# Editing a nanobody against an Entamoeba Sm domain protein

The target is an Sm domain-containing protein from Entamoeba. The site under study spans several of its strands, with neighbouring helical and loop residues, and the binder is a 126-residue nanobody. All structures and outcomes here are computed predictions, with no laboratory measurement behind them.

Target sequence: MDKQLPTQILLEWINTKVWIILKSQREFVGIMKGIDEYTNIILQDCIEYEIKDNKENYQTQHKLILVSGNGIDMISKGEKTDL

Starting nanobody: EVQLVESGGGLVQAGDSLRLSCTASGRTFSIEIAAWFRQAPGKEREFVSVIDVKDDITDYADSVRGRFSISADSAKNTVYLQMNSLKPEDTAVYYCAVVLSDEELVRGGRSGLFHWGQGTQVTVSS

A model of the two together, with the target as the first chain:
Amino acid sequence: MDKQLPTQILLEWINTKVWIILKSQREFVGIMKGIDEYTNIILQDCIEYEIKDNKENYQTQHKLILVSGNGIDMISKGEKTDL
Amino acid sequence: EVQLVESGGGLVQAGDSLRLSCTASGRTFSIEIAAWFRQAPGKEREFVSVIDVKDDITDYADSVRGRFSISADSAKNTVYLQMNSLKPEDTAVYYCAVVLSDEELVRGGRSGLFHWGQGTQVTVSS
């Protein structure tokens, strides 16, 4: 069973692309530039993905965005996959 | 330990200007990214402005674009937010956040940590 990664391990991913999935099903793919002790994450050059109930895909680009740690379900290193 | 001190907040009237500053102290480091966020009572902390000091890129939330201006003085480890044409809906506690960038920090486990200030209150009366 996978567990949320400790902040120490996530710090090794600074300046790499990460894929974040929120509990709300919103997803963010961007370069991790910062993280705090509550797993709030700053992403640069981020693409936000949201799939509505009718399967419409919305993409929003963010030059810089804060993703709140409270809402994070999963963090993966690398590009988004369709699995 | 990095300490961030915000200042410049206060009570003003609609249409006034304020300049917030955020100074980092405690250790020598390079500011890579600095941002301002704000939180009104009962609301989530929201993005206001960001500056990428290395690439000299700024961005703003749509609600403040054209009224607020972010800048940084790297030699003084200080970030500023010039707030013009203030509105009552700008009332909030304003927080600075600073991301440090230094290759030595990667080996020391401090790379990519960002730090919040304690916040400074801005109140705009109608």

Numbering runs sequentially along each chain and follows no antibody scheme. Each design is built on, and compared with, the best one so far, called the incumbent.

## 1. Position 101

This design has threonine in place of Ser101, a CDR3 residue with no stable target contact. Predicted binding appears unchanged, and the starting nanobody remains the incumbent. Threonine is equally out of contact, so its extra methyl group probably has nothing to pack against.

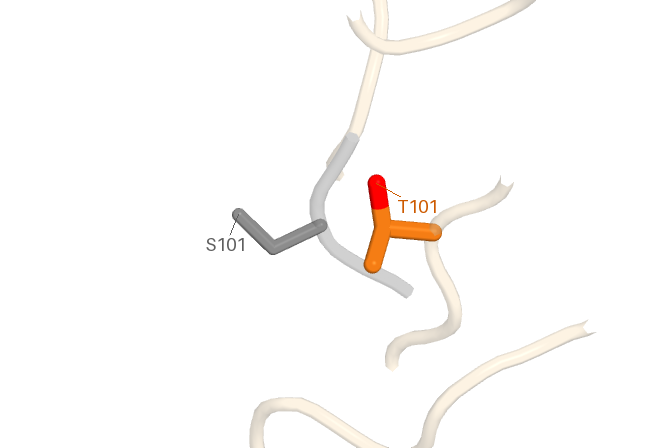
Threonine in place of Ser101, old binder overlaid on the new pose, with no target residue near enough to draw; close-ups show old side chains gray, new ones orange and target residues blue. These views use one predicted model apiece and draw its polar contacts as dashes; the text counts only contacts that most of the models share.

## 2. Positions 33 and 50

Here the binder has phenylalanine in place of Ile33 (CDR1) and leucine in place of Val50 (CDR2), which rest on the target's Lys33 and Leu64 respectively. Predicted affinity rises, and both edits are carried forward. Phe33 spans target Lys33 and Leu64, Leu50 stays on Leu64, and framework Phe37 and Phe47 also reach that leucine. The larger hydrophobic pair plausibly buries it better, though this design cannot separate their contributions.

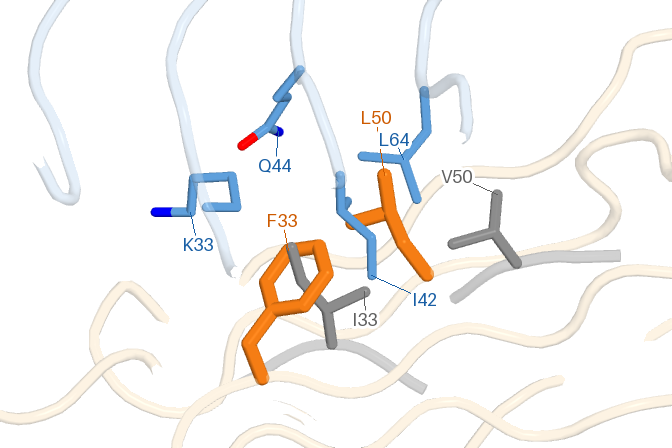
Phenylalanine in place of Ile33 and leucine in place of Val50, with target Lys33, Ile42, Gln44 and Leu64.

## 3. Position 112

CDR3 takes phenylalanine in place of Gly112, whose backbone hydrogen-bonds to that of target Ile35. Against the incumbent, this variant loses on predicted affinity. The ring meets target Ile14, but the backbone bond disappears, as do binder Asp52's salt bridge to target Lys33 and contacts with target Lys63. Accommodating the ring may disturb the wider interface.

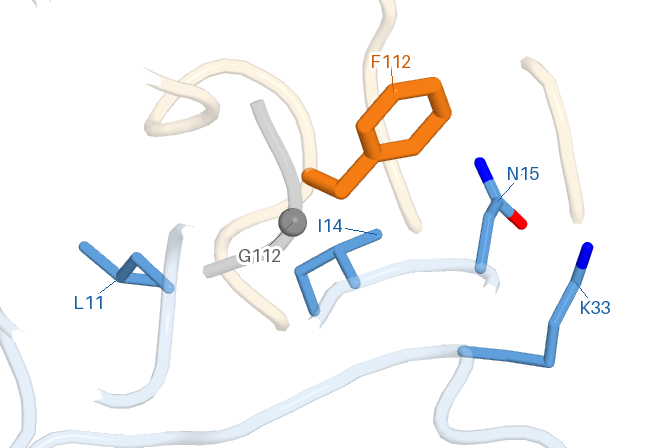
Phenylalanine in place of Gly112, with target Leu11, Ile14, Asn15 and Lys33.

## 4. Position 114

The edit is methionine in place of Phe114, a CDR3 residue that covers target Gly34 to Asp36 and Asn40 to Ile42 and shares a backbone hydrogen bond with Ile35. It is predicted to enhance affinity and joins the incumbent. Met114 keeps that bond and lies against Ile35, Asp36 and Ile42. The pose shifts, bringing binder Phe33 and Leu50 onto Ile42 and moving Phe47 from target Lys63 and Leu64 to Leu66. A flexible side chain may let the surrounding hydrophobic residues settle more closely.

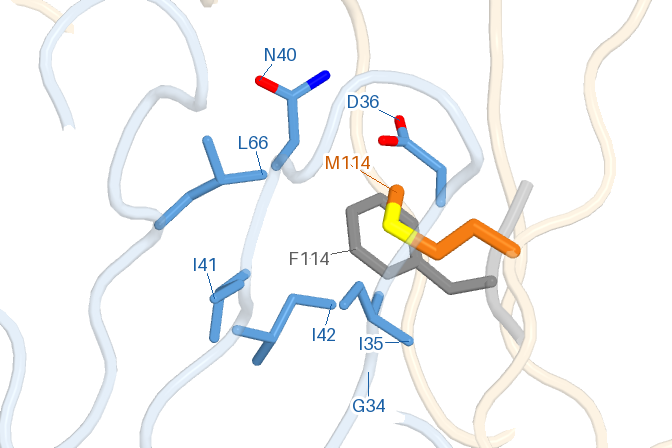
Methionine in place of Phe114, with target Gly34 to Asp36, Asn40 to Ile42, and Leu66.

## 5. Positions 35, 51 and 113

This design combines serine in place of Ala35 (CDR1), valine in place of Ile51 (CDR2) and aspartate in place of Leu113 (CDR3). The first two originals graze target Leu66 and Leu64 respectively, while Leu113 rests on Leu11. The effect on predicted binding is a large loss. Contacts change little, but Asp113 sets a charge against hydrophobic Leu11, a plausible cost that cannot be separated from the other edits.

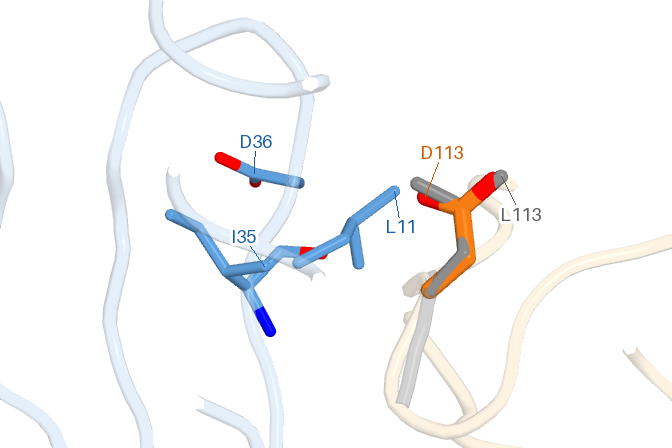
Aspartate in place of Leu113, with target Leu11, Ile35 and Asp36.

## 6. Position 110

CDR3 receives valine in place of Arg110, which has no lasting target contact in the incumbent. The edit appears neutral for predicted binding and is not kept. Valine only brushes target Leu11, probably burying too little surface to matter.

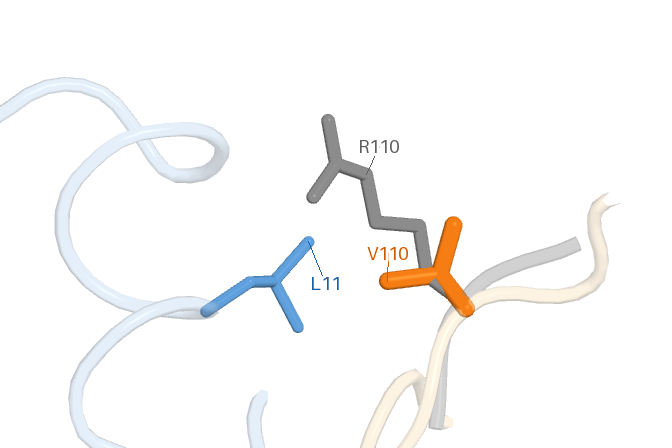
Valine in place of Arg110, with target Leu11.

## 7. Position 102

Lysine in place of Asp102 reverses a CDR3 charge that makes no stable target contact. Predicted affinity stands level with the incumbent's, and aspartate stays. Lysine also finds no partner, which suggests that charge matters little here.

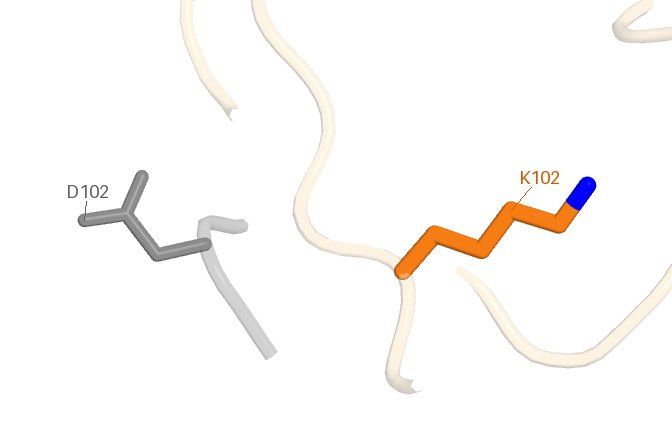
Lysine in place of Asp102, old binder overlaid on the new pose, with no target residue within drawing range.

## 8. Positions 57, 102 and 105

The edits are valine in place of Ile57 (CDR2), glycine in place of Asp102 and alanine in place of Leu105 (both CDR3). Only Ile57 touches the target, at Lys63 and Leu64. The variant wins on predicted affinity and becomes the incumbent. Val57 retains only Leu64 and the other two stay out of contact, so the contacts neither explain the gain nor single out an edit.

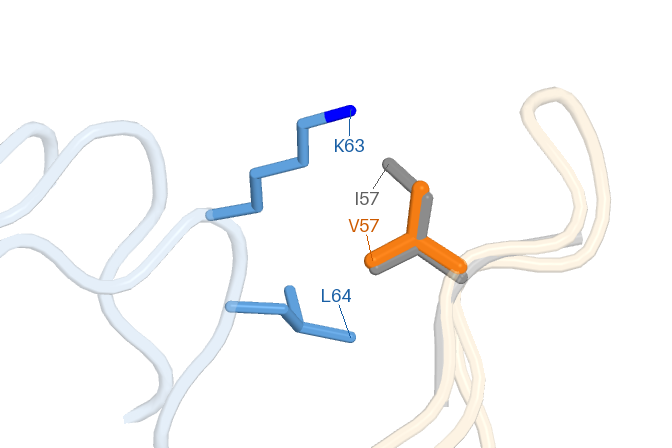
Valine in place of Ile57, with target Lys63 and Leu64.

## 9. Positions 50, 110 and 111

This design has arginine in place of Leu50, leucine in place of Arg110 and arginine in place of Ser111. In the incumbent, Leu50 covers target Ile42 and Leu64 to Leu66, Arg110 now rests on Leu11, and Ser111 skims Leu11 and Ile14. The set is predicted to preserve affinity and is not adopted. Arg50 keeps only Leu64, Leu110 loses contact and Arg111 grazes Leu11. In a shifted pose, binder Phe37 takes up target Ile42, Leu64 and Ile65, perhaps compensating.

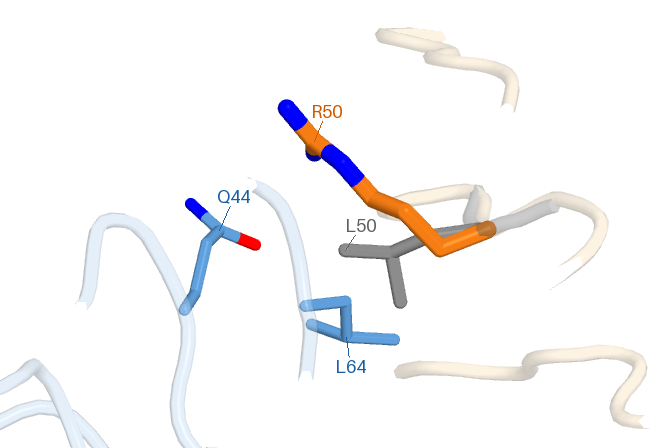
Arginine in place of Leu50, old binder overlaid on the new pose, with target Gln44 and Leu64.

## 10. Positions 99, 110 and 111

CDR3 takes leucine in place of Val99, lysine in place of Arg110 and threonine in place of Ser111. Val99 lightly touches target Lys33, Gly34 and Ile42, while the other two lie by Leu11. The effect is a drop in predicted affinity. Leu99 no longer meets Ile42, Lys110 and Thr111 keep their predecessors' contacts, and binder Leu113 moves from target Leu11 to Asp36. That poorer hydrophobic match may contribute, but no single edit can be blamed.

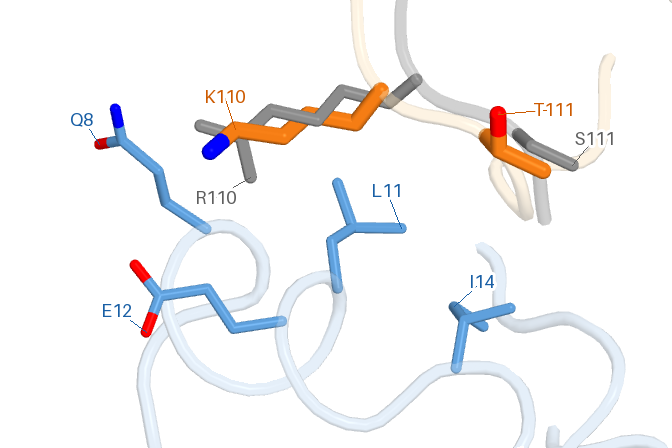
Lysine in place of Arg110 and threonine in place of Ser111, with target Gln8, Leu11, Glu12 and Ile14.

## 11. Position 99

Asparagine in place of Val99 makes the side chain beside target Lys33, Gly34 and Ile42 polar. It appears to compromise predicted binding severely. Asn99 hydrogen-bonds to the backbone of target Lys33, but this probably fails to repay stripping water from its amide. Like leucine, it loses the light touch on Ile42, suggesting that valine's shape matters too.

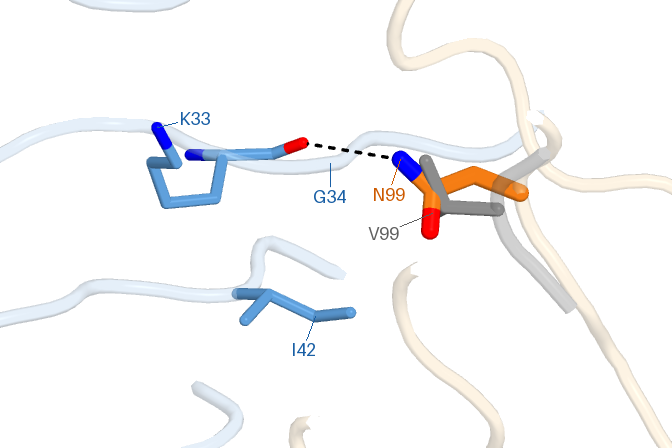
Asparagine in place of Val99, with target Lys33, Gly34 and Ile42.

## 12. Position 33

The binder has arginine in place of Phe33, whose ring lies across target Lys33, Ile42 and Leu64. Predicted affinity falls far below the incumbent's. Arginine trades that packing for a hydrogen bond to the target Lys33 backbone, and binder Asp52 loses its bond to Gln44. Uncovering hydrophobic surface and bringing two positive charges together are both likely costs.

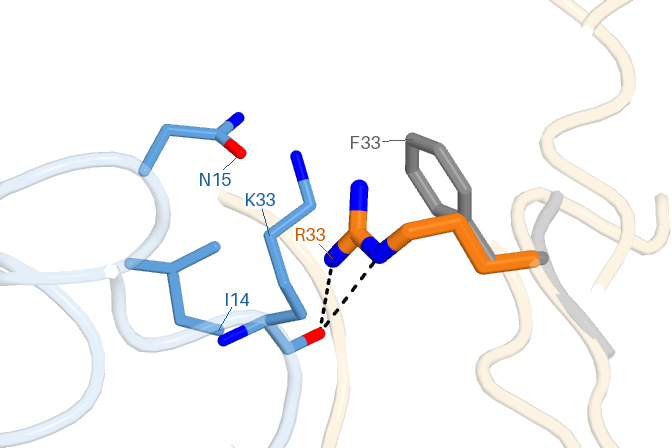
Arginine in place of Phe33, old binder overlaid on the new pose, with target Ile14, Asn15 and Lys33.

## 13. Positions 52 and 112

This design pairs glutamate in place of Asp52 (CDR2) with lysine in place of Gly112. Asp52 hydrogen-bonds to target Gln44 and touches Leu64, while Gly112 bonds to the Ile35 backbone. The variant ties on predicted affinity, leaving the incumbent unchanged. Glu52 still bonds to Gln44, but Lys112 gives up the backbone bond and only skims Leu11 and Ile14. New packing of binder Leu113 on target Ile35 and Asp36 may offset this.

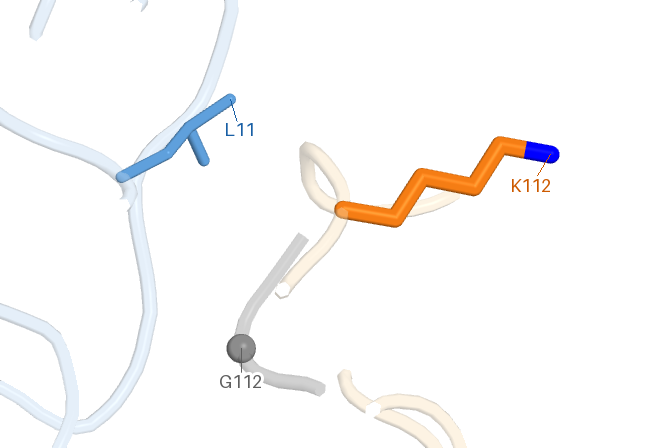
Lysine in place of Gly112, old binder overlaid on the new pose, with target Leu11.

## 14. Position 51

CDR2 receives tyrosine in place of Ile51, which only grazes target Leu64. The edit is predicted to reduce affinity. Tyrosine adds no contact, and binder Arg110 leaves target Leu11. The contacts give no clear explanation, although the ring could disturb the nanobody's own packing.

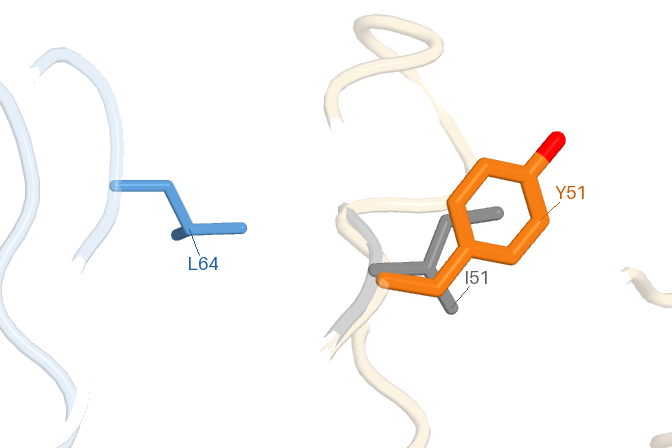
Tyrosine in place of Ile51, with target Leu64.

## 15. Position 33

Isoleucine in place of Phe33 restores the starting residue where the ring covers target Lys33, Ile42 and Leu64. The effect on predicted binding is strongly unfavourable. Isoleucine keeps the first two contacts but misses Leu64, and a new salt bridge from binder Glu32 to target Lys33 does not compensate. With the arginine result, this suggests that the position needs the ring's reach as well as its hydrophobicity.

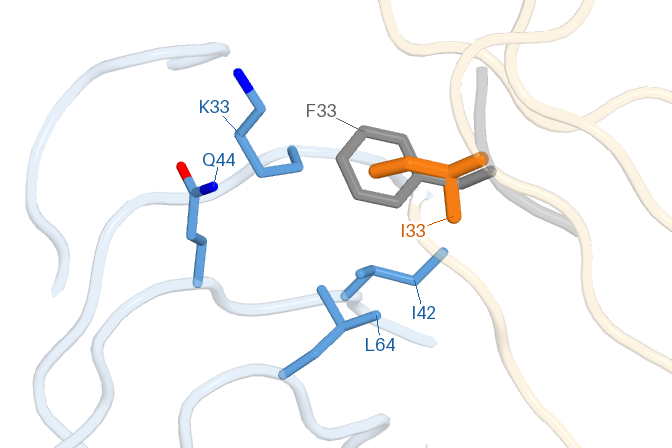
Isoleucine in place of Phe33, with target Lys33, Ile42, Gln44 and Leu64.

## 16. Position 112

Aspartate in place of Gly112 alters the residue whose backbone bonds to target Ile35. Predicted binding appears about the same, and glycine stays. As with lysine, that bond and binder Trp116's bond to Asp36 vanish, while Leu113 gains target Ile35. The loop seems able to repack around either charge, so losing the backbone bond alone probably does not explain the phenylalanine result.

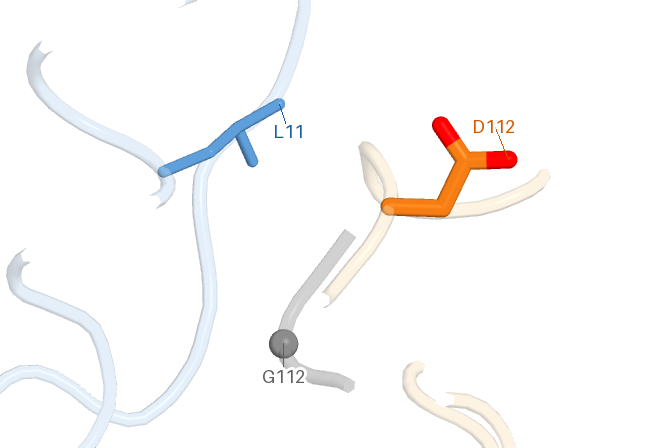
Aspartate in place of Gly112, old binder overlaid on the new pose, with target Leu11.

## 17. Positions 35 and 112

The binder has histidine in place of Ala35, which brushes target Leu66, and phenylalanine in place of Gly112, the backbone partner of target Ile35. Predicted affinity stands far below the incumbent's. The modelled complex is too uncertain for contacts to be read. Phe112 was unfavourable alone in design 3, and histidine may add crowding, but their shares are unknown.

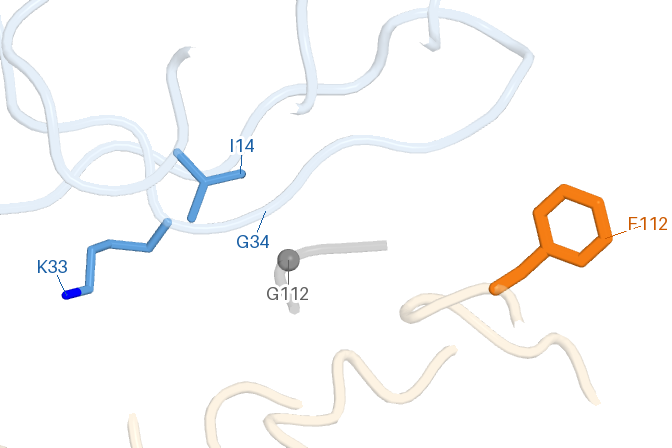
Phenylalanine in place of Gly112, overlaid on the earlier design's pose, with target Ile14, Lys33 and Gly34.

## 18. Position 55

CDR2 takes tyrosine in place of Asp55, which is in marginal contact with target Gln44. The variant ties with the incumbent on predicted affinity and is not kept. Tyrosine forms no stable contact, consistent with a position at the rim of the interface.

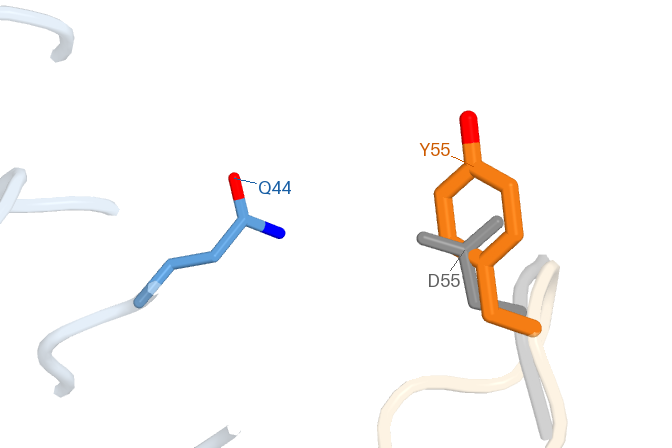
Tyrosine in place of Asp55, with target Gln44.

## What the target wants from a binder

Design 8 is the best overall, carrying Phe33, Leu50, Val57, Gly102, Ala105 and Met114. Its interface is modelled with confidence, and its predicted binding is far better than that of the starting nanobody.

Its sequence: EVQLVESGGGLVQAGDSLRLSCTASGRTFSIEFAAWFRQAPGKEREFVSLIDVKDDVTDYADSVRGRFSISADSAKNTVYLQMNSLKPEDTAVYYCAVVLSGEEAVRGGRSGLMHWGQGTQVTVSS

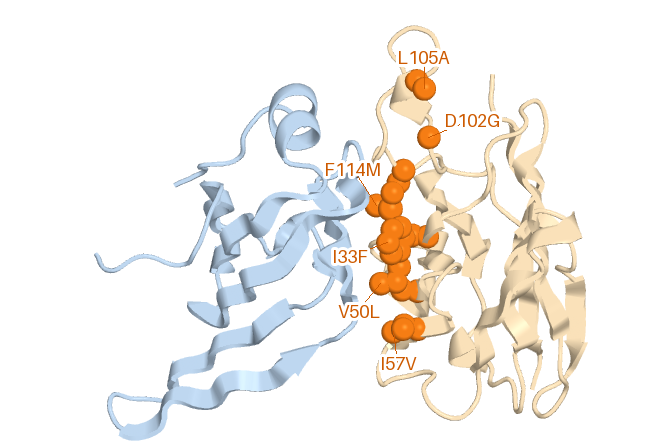
The final complex, target pale blue and binder pale orange, with side chains that differ from the start as orange spheres.

The predictions favour hydrophobic cover over the target's Ile42, Leu64 and Leu66, supplied by binder Phe33, Phe37, Phe47, Leu50, Val57 and Met114. Single edits support an aromatic ring at 33, flexible methionine over phenylalanine at 114, and valine over asparagine at 99. Leucine at 113, against target Leu11, is a reasonable but less certain choice.

Hydrogen bonds complete the modelled interface, joining the backbones of binder Gly112 and Met114 to target Ile35, Trp116 to Asp36, Asp52 to Gln44 and Glu44 to Asn70. Binder positions 55, 101, 102 and 110 tolerate the single edits tried, and 112 accepts a charge.

The predictions argue against arginine or isoleucine at 33, asparagine at 99, and bulky rings at 51 or 112. Replacing Ala35 or charging position 113 also warrants caution, though those edits appear only in combinations. At positions 33 and 99, a new hydrogen bond is not predicted to make up for lost hydrophobic fit.